# Nanobody variants against a dATP/dGTP diphosphohydrolase N-terminal domain-containing protein

Target sequence: MSLVFAGSYSEITPDQYATPEASLEGRKVGKLPMNLVVEGFPRLKRELARMMQWAAEVKGYLPHDWKKMTVEQFKEAQHRHESKRLLDGPLDDESNLMHLVHEAFNAMAAAEVALTEEAGPR

Starting nanobody, numbered sequentially: QLQLVESGGGLVQAGGSMRLSCAASGSISNDLMGWHRQAPGKQRELVAAIYDDSTSYDDSVKGRFTISRDNTKNTVYLQMNSLKVEDTAVYYCARNEGGFPDGKLYWGQGTQVTVSS

Structure prediction before any mutation:
């Protein structure tokens, strides 16, 4: 309720919206270059698929369970993997995936959840 | 091994309220805790989660359900208001010490919630 209201809007977006509104009047309206995103991370996407497989087969998660989890949980996990990578080496000893892959997943998940909360009704 | 014991389920009329409790045998202050539910013929789904002071909800329950916890009692709650027949399910408490996907999900035995029209 009030906590969602207080945390729903990010004050870090003014640059984003100020620039695009001015540009929309002076630029061609076009399609977002989705192929650059889809095609840009083939190795990372394969490793993320291995992580999803590990989550389901070893850890017991159902598809999309992460989407209902919290931004703070993902931020904490990201920092934990960063710390382990710096202290213990590049690979997570449970998943056998790079800590960098875990860090990337957690950052993406946090952003996806935050964007979903911003778009939803109050 | 940490144990989770749910309580508070039962029969309730549509429009009513119910509070579920999940008592843990040890500290939950650093854990991702959640409530899941499984309706007849459907897959289990995450309904609400809490990590520290952050909460998240499935769209179908936003504004009606509230997850909370009391770390001094090692207990997580799900307050369910404005209940609908489609909320009928077995509700499971879940604990994840390391978060997704690092931590393994640990489950309680579940408590039945039945909403009658």
């Amino acid at each position: 309720m009030s906590l969602v209201f207080a945390g729903s809007y990010s004050e870090i977006t003014p640059d984003q919206y100020a620039t695009p509104e001015a540009s929309l009047e002076g630029r061609k309206v076009g399609k977002l270059p989705m192929n650059l995103v889809v095609e840009g991370f083939p190795r990372l996407k394969r490793e993320l698929a291995r992580m999803m497989q590990w989550a389901a087969e070893v850890k017991g998660y159902l598809p999309h369970d992460w989407k209902k989890m919290t931004v703070e949980q993902f931020k904490e996990a990201q920092h934990r993997h960063e710390s382990k990578r710096l202290l213990d080496g590049p690979l997570d000893d449970e998943s056998n995936l790079m800590h960098l892959v875990h860090e990337a997943f957690n950052a993406m998940a946090a952003a996806e959840v935050a964007l979903t909360e911003e778009a939803g009704p109050r | 091994q940490l144990q989770l014991v749910e309580s508070g389920g039962g029969l309730v009329q549509a429009g009513g309220s119910m509070r579920l409790s999940c008592a843990a045998s040890g500290s939950i202050s650093n854990d991702l805790m959640g409530w899941h539910r499984q309706a007849p013929g459907k897959q289990r789904e995450l309904v609400a989660a809490i990590y520290d002071d952050s909460t998240s909800y499935d769209d179908s329950v936003k504004g009606r359900f509230t997850i909370s916890r009391d770390n001094t009692k090692n207990t997580v709650y799900l307050q369910m208001n404005s209940l609908k027949v489609e909320d009928t399910a077995v509700y499971y408490c879940a604990r994840n010490e390391g978060g997704f996907p690092d931590g393994k999900l640990y489950w309680g035995q579940g408590t039945q919630v039945t909403v009658s029209s």

All structures and effects described here were predicted rather than measured, and real binding may differ.

## D52N and F100Y

Changing the binder's D to N at position 52 (CDR2) and F to Y at position 100 (CDR3) was predicted to strengthen binding greatly, and this design became the parent. D52 had made no stable contact, whereas neutral N52 hydrogen-bonded to target E72, possibly relieving charge repulsion. Y100 lay against target A55, Y61, W66, M69 and F105, as phenylalanine had, but lost M52.

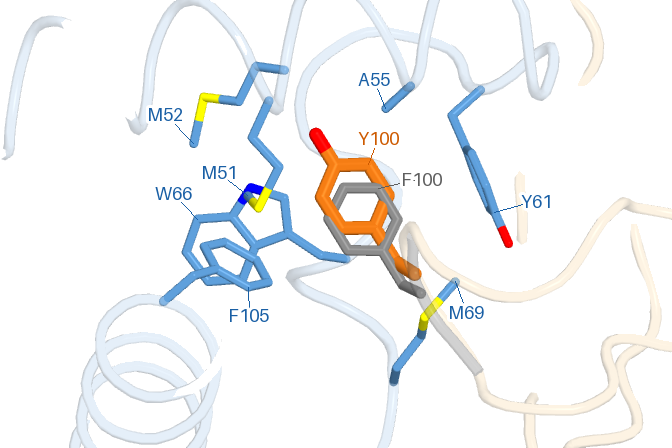
F100Y beside target Y61, W66 and F105, with the old side chain gray, the new one orange and target residues blue. In every panel, a dashed line is a polar contact in that particular model; the description keeps to bonds found in a majority of the models.

## G99F

G to F at position 99 in CDR3 weakened predicted binding. Glycine's backbone hydrogen bond to target Y61 gave way to ring contacts with Q73 and E76. The binder shifted, suggesting little room for bulk here.

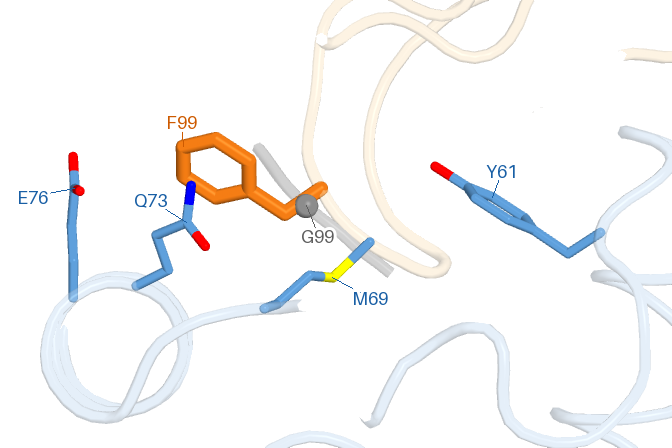
G99F with target Y61, Q73 and E76.

## Y100F

Reverting Y to F at position 100 was predicted to weaken binding, so tyrosine stayed. Phenylalanine regained target M52, but binder G98 lost a backbone hydrogen bond to target Q73. Tyrosine thus contributed in its own right, although the similar ring contacts did not explain how.

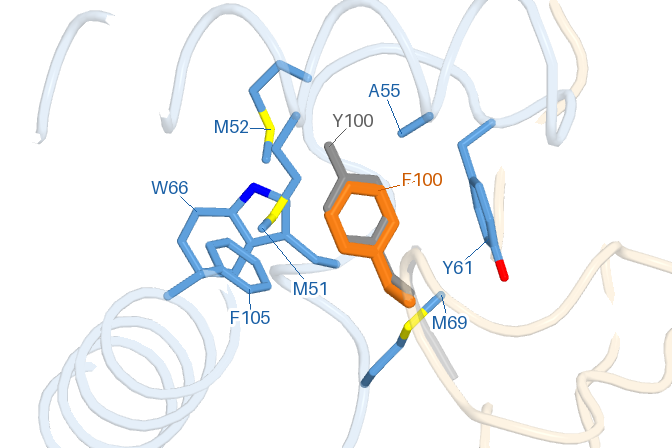
Y100F among target M52, Y61, W66 and F105.

## Y51Q

Predicted binding weakened sharply with Y to Q at position 51 in CDR2. Tyrosine had rested on target E72, Q73 and E76 and hydrogen-bonded to E76, while glutamine only grazed Y61 and D65 in a shifted pose. The broad ring probably positioned the binder on this helix.

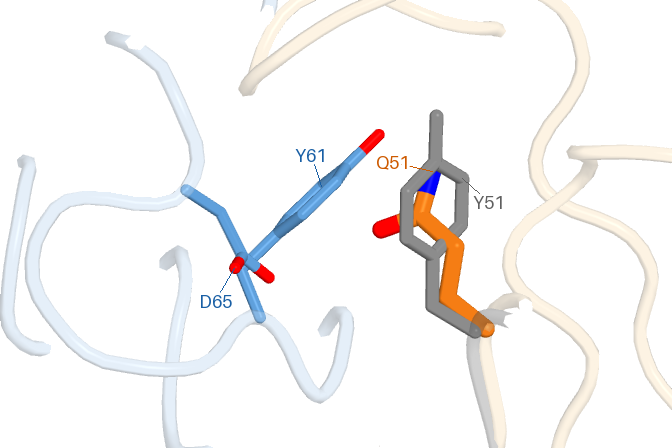
Y51Q near target Y61 and D65, with the old binder superimposed on the new pose.

## Y100V

Y to V at position 100 left predicted binding about the same, and the parent was retained. In a different pose, valine exchanged tyrosine's aromatic pocket for contacts with target M69, Q73 and F74 and a backbone hydrogen bond to Y61. The rearrangement may have compensated for its smaller size.

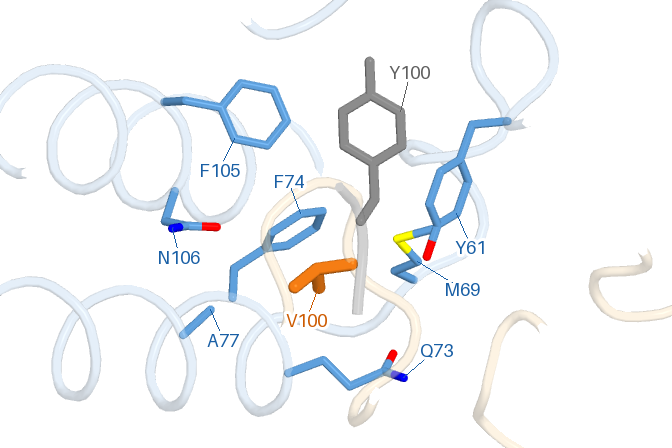
Y100V with target Y61, M69, Q73 and F74.

## P101Y and G103W

Two CDR3 mutations, P to Y at position 101 and G to W at position 103, were together predicted to weaken binding greatly. Proline had contacted target M51, W54 and A55, and glycine's backbone had bonded to Y61. No reliable pose emerged, so crowding by the larger rings remained a conjecture.

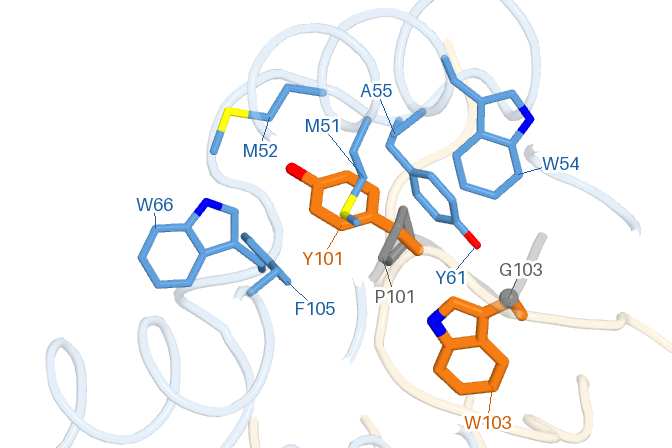
P101Y and G103W with target M51, W54, A55 and Y61.

## L32P

In CDR1, L to P at position 32 weakened modelled binding. Leucine had touched target M69 and Q73, but the shorter proline kept only Q73. Binder G98 also lost its bond to target Q73, and a new contact between binder L46 and target M69 apparently did not compensate.

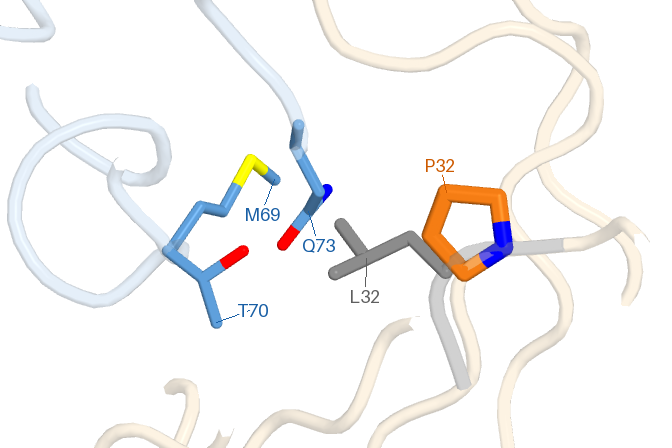
L32P beside target M69, T70 and Q73.

## S56N

S to N at position 56 in CDR2 was predicted to strengthen binding and was carried forward. Serine had hydrogen-bonded to the backbone of target K68. Asparagine lay against K68 and bonded to the backbone of both K67 and M69, suggesting that its longer amide better matched this stretch of main chain.

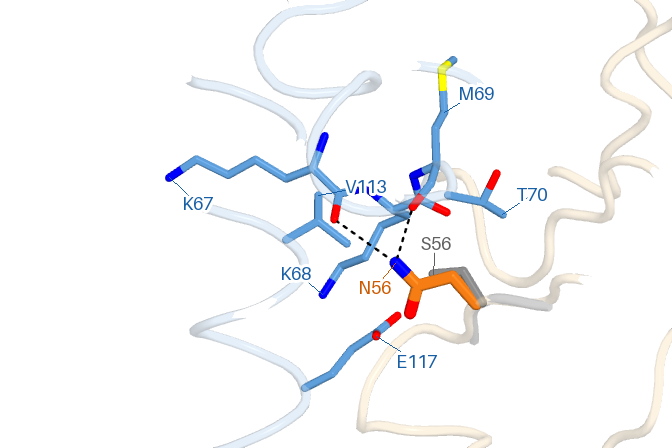
S56N with target K67, K68 and M69.

## L105D

Replacing L with D at position 105 in CDR3 greatly weakened predicted binding. Leucine had covered target G60 and Y61 and formed a main-chain hydrogen bond with K59, whereas aspartate scarcely reached K59 and Y61. A short, charged side chain probably suited the aromatic surface poorly.

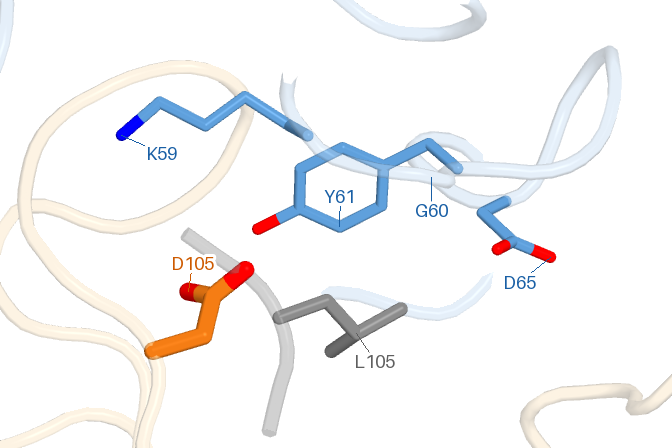
L105D near target K59, G60 and Y61.

## P101Y

Alone, P to Y at position 101 was predicted to weaken binding. Proline had sat against target M51, W54, A55 and F105. In a different pose, tyrosine lost W54 and reached M52, Y61, W66 and M69, perhaps competing with binder Y100 for its pocket.

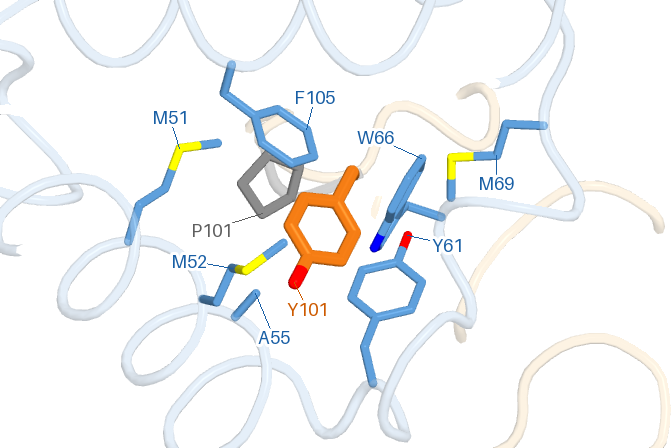
P101Y among target M51, Y61, W66 and F105.

## D102S

Modelled binding weakened with D to S at position 102 in CDR3. Serine preserved the hydrogen bond to target H81 but lost the salt bridge to R80 and the backbone bond to K59. This basic patch appeared to prefer a negative charge.

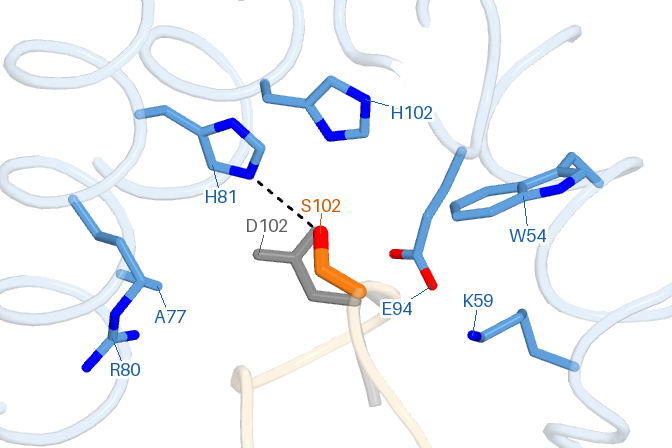
D102S with target K59, R80 and H81.

## L105W

L to W at position 105 strengthened predicted binding, and this design became the parent. Tryptophan gave up leucine's contacts with target K59 and G60 but spanned Y61 and M69. Its large ring probably fitted these hydrophobic side chains well enough to help offset hydrogen bonds lost by binder Y51 and S54. Binder L46 and G98 also gained backbone bonds to target K68 and Q73, respectively.

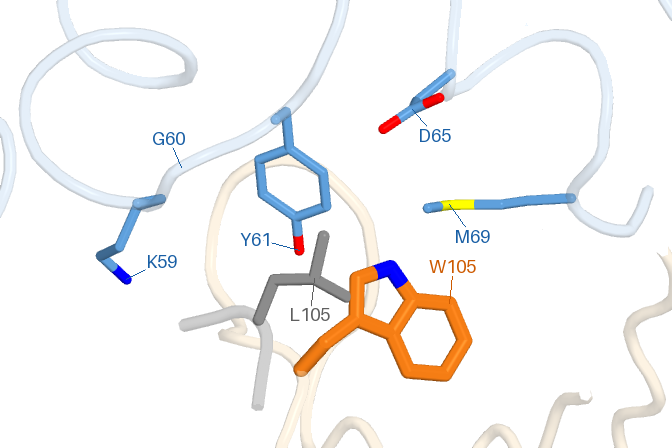
L105W beside target K59, Y61 and M69.

## D102Y

D to Y at position 102 was predicted to weaken binding. Tyrosine touched target W54 and H81 and hydrogen-bonded to D92 and E94, but the salt bridge to R80 was gone. As with serine, the lost charge pair was a likely cause, despite the wider contact.

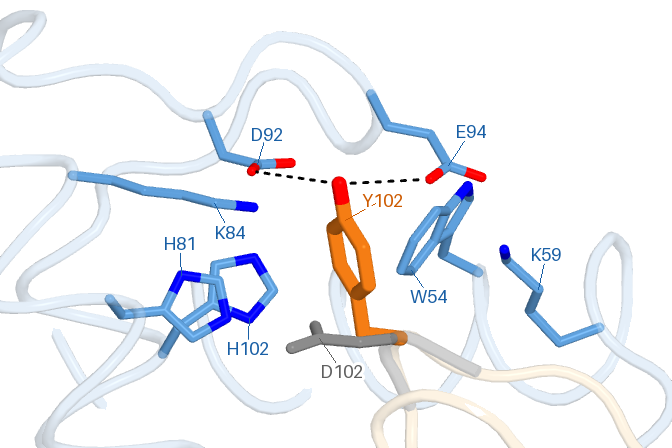
D102Y with target W54, H81, D92 and E94.

## N56G and D102Y

Combining N to G at position 56 with D to Y at position 102 weakened predicted binding severely. Glycine lost asparagine's bonds to the backbone of target K67 and M69, while tyrosine met W54 and E94 in place of R80 and H81. The drop exceeded that from D102Y alone, implying a contribution from binder N56.

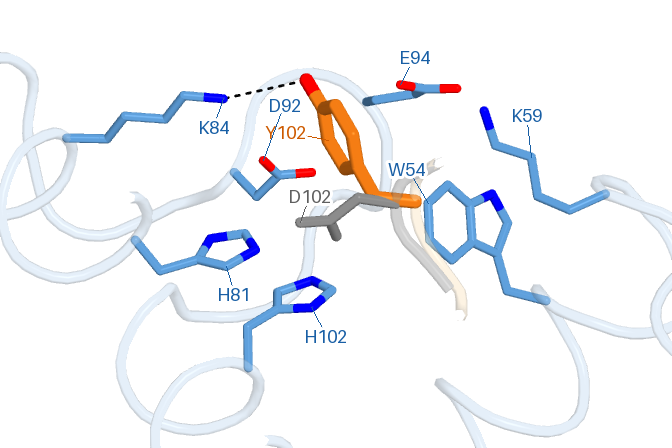
D102Y in the double mutant, near target W54, K59 and E94.

## G98R and D102G

G to R at position 98 and D to G at position 102, both in CDR3, were predicted to weaken binding greatly. In the parent, the G98 backbone had bonded to target Q73 and R80, and D102 had paired with R80. The design could not be placed reliably, though adding positive charge and removing an acid near an arginine was plausibly unfavorable.

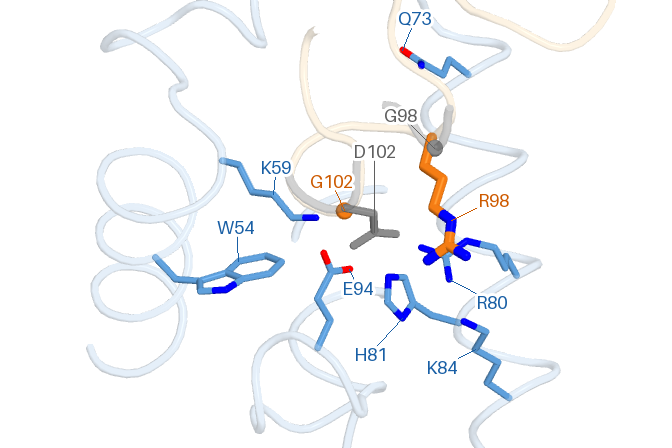
G98R and D102G with target Q73, R80 and H81.

## N52G

Predicted binding was essentially unchanged by N to G at position 52, and the parent was kept. The hydrogen bond to target E72 disappeared, while binder P101 gained a backbone bond to target K59. Any earlier benefit at this position may therefore have come mainly from removing aspartate's charge.

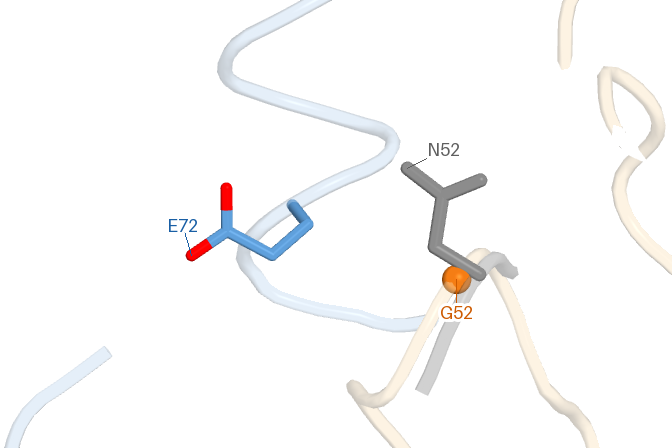
N52G beside target E72.

## D52N, S56N, F100Y and L105W

The best design carried these four mutations and was predicted to bind far more strongly than the starting nanobody, with a confidently modelled interface.

Final sequence: QLQLVESGGGLVQAGGSMRLSCAASGSISNDLMGWHRQAPGKQRELVAAIYNDSTNYDDSVKGRFTISRDNTKNTVYLQMNSLKVEDTAVYYCARNEGGYPDGKWYWGQGTQVTVSS

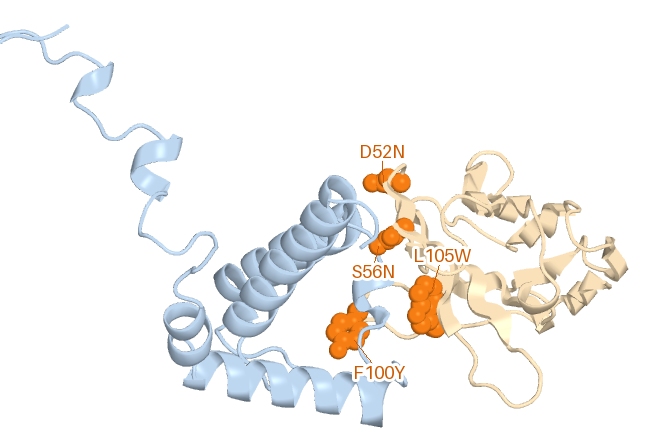
The final complex, with the target pale blue, the binder pale orange and side chains that differ from the start as orange spheres.

The predictions favored a binder whose CDR3 covered the target's hydrophobic surface around Y61, W66, M69 and F105, using tyrosine at position 100, proline at 101 and tryptophan at 105. Valine at 100 was comparable, but in another pose. Aspartate was preferred at 102, facing target R80 and H81. Outside CDR3, the favored residues were tyrosine at 51 against the target's E72 to E76 helix, asparagine at 56 for bonding to the target backbone, and leucine at 32 against target M69 and Q73. Position 52 accepted either asparagine or glycine.

The predictions disfavored smaller side chains at binder positions 32 and 51, bulky rings at 99 and 101, aspartate at 105, and loss of the negative charge at 102.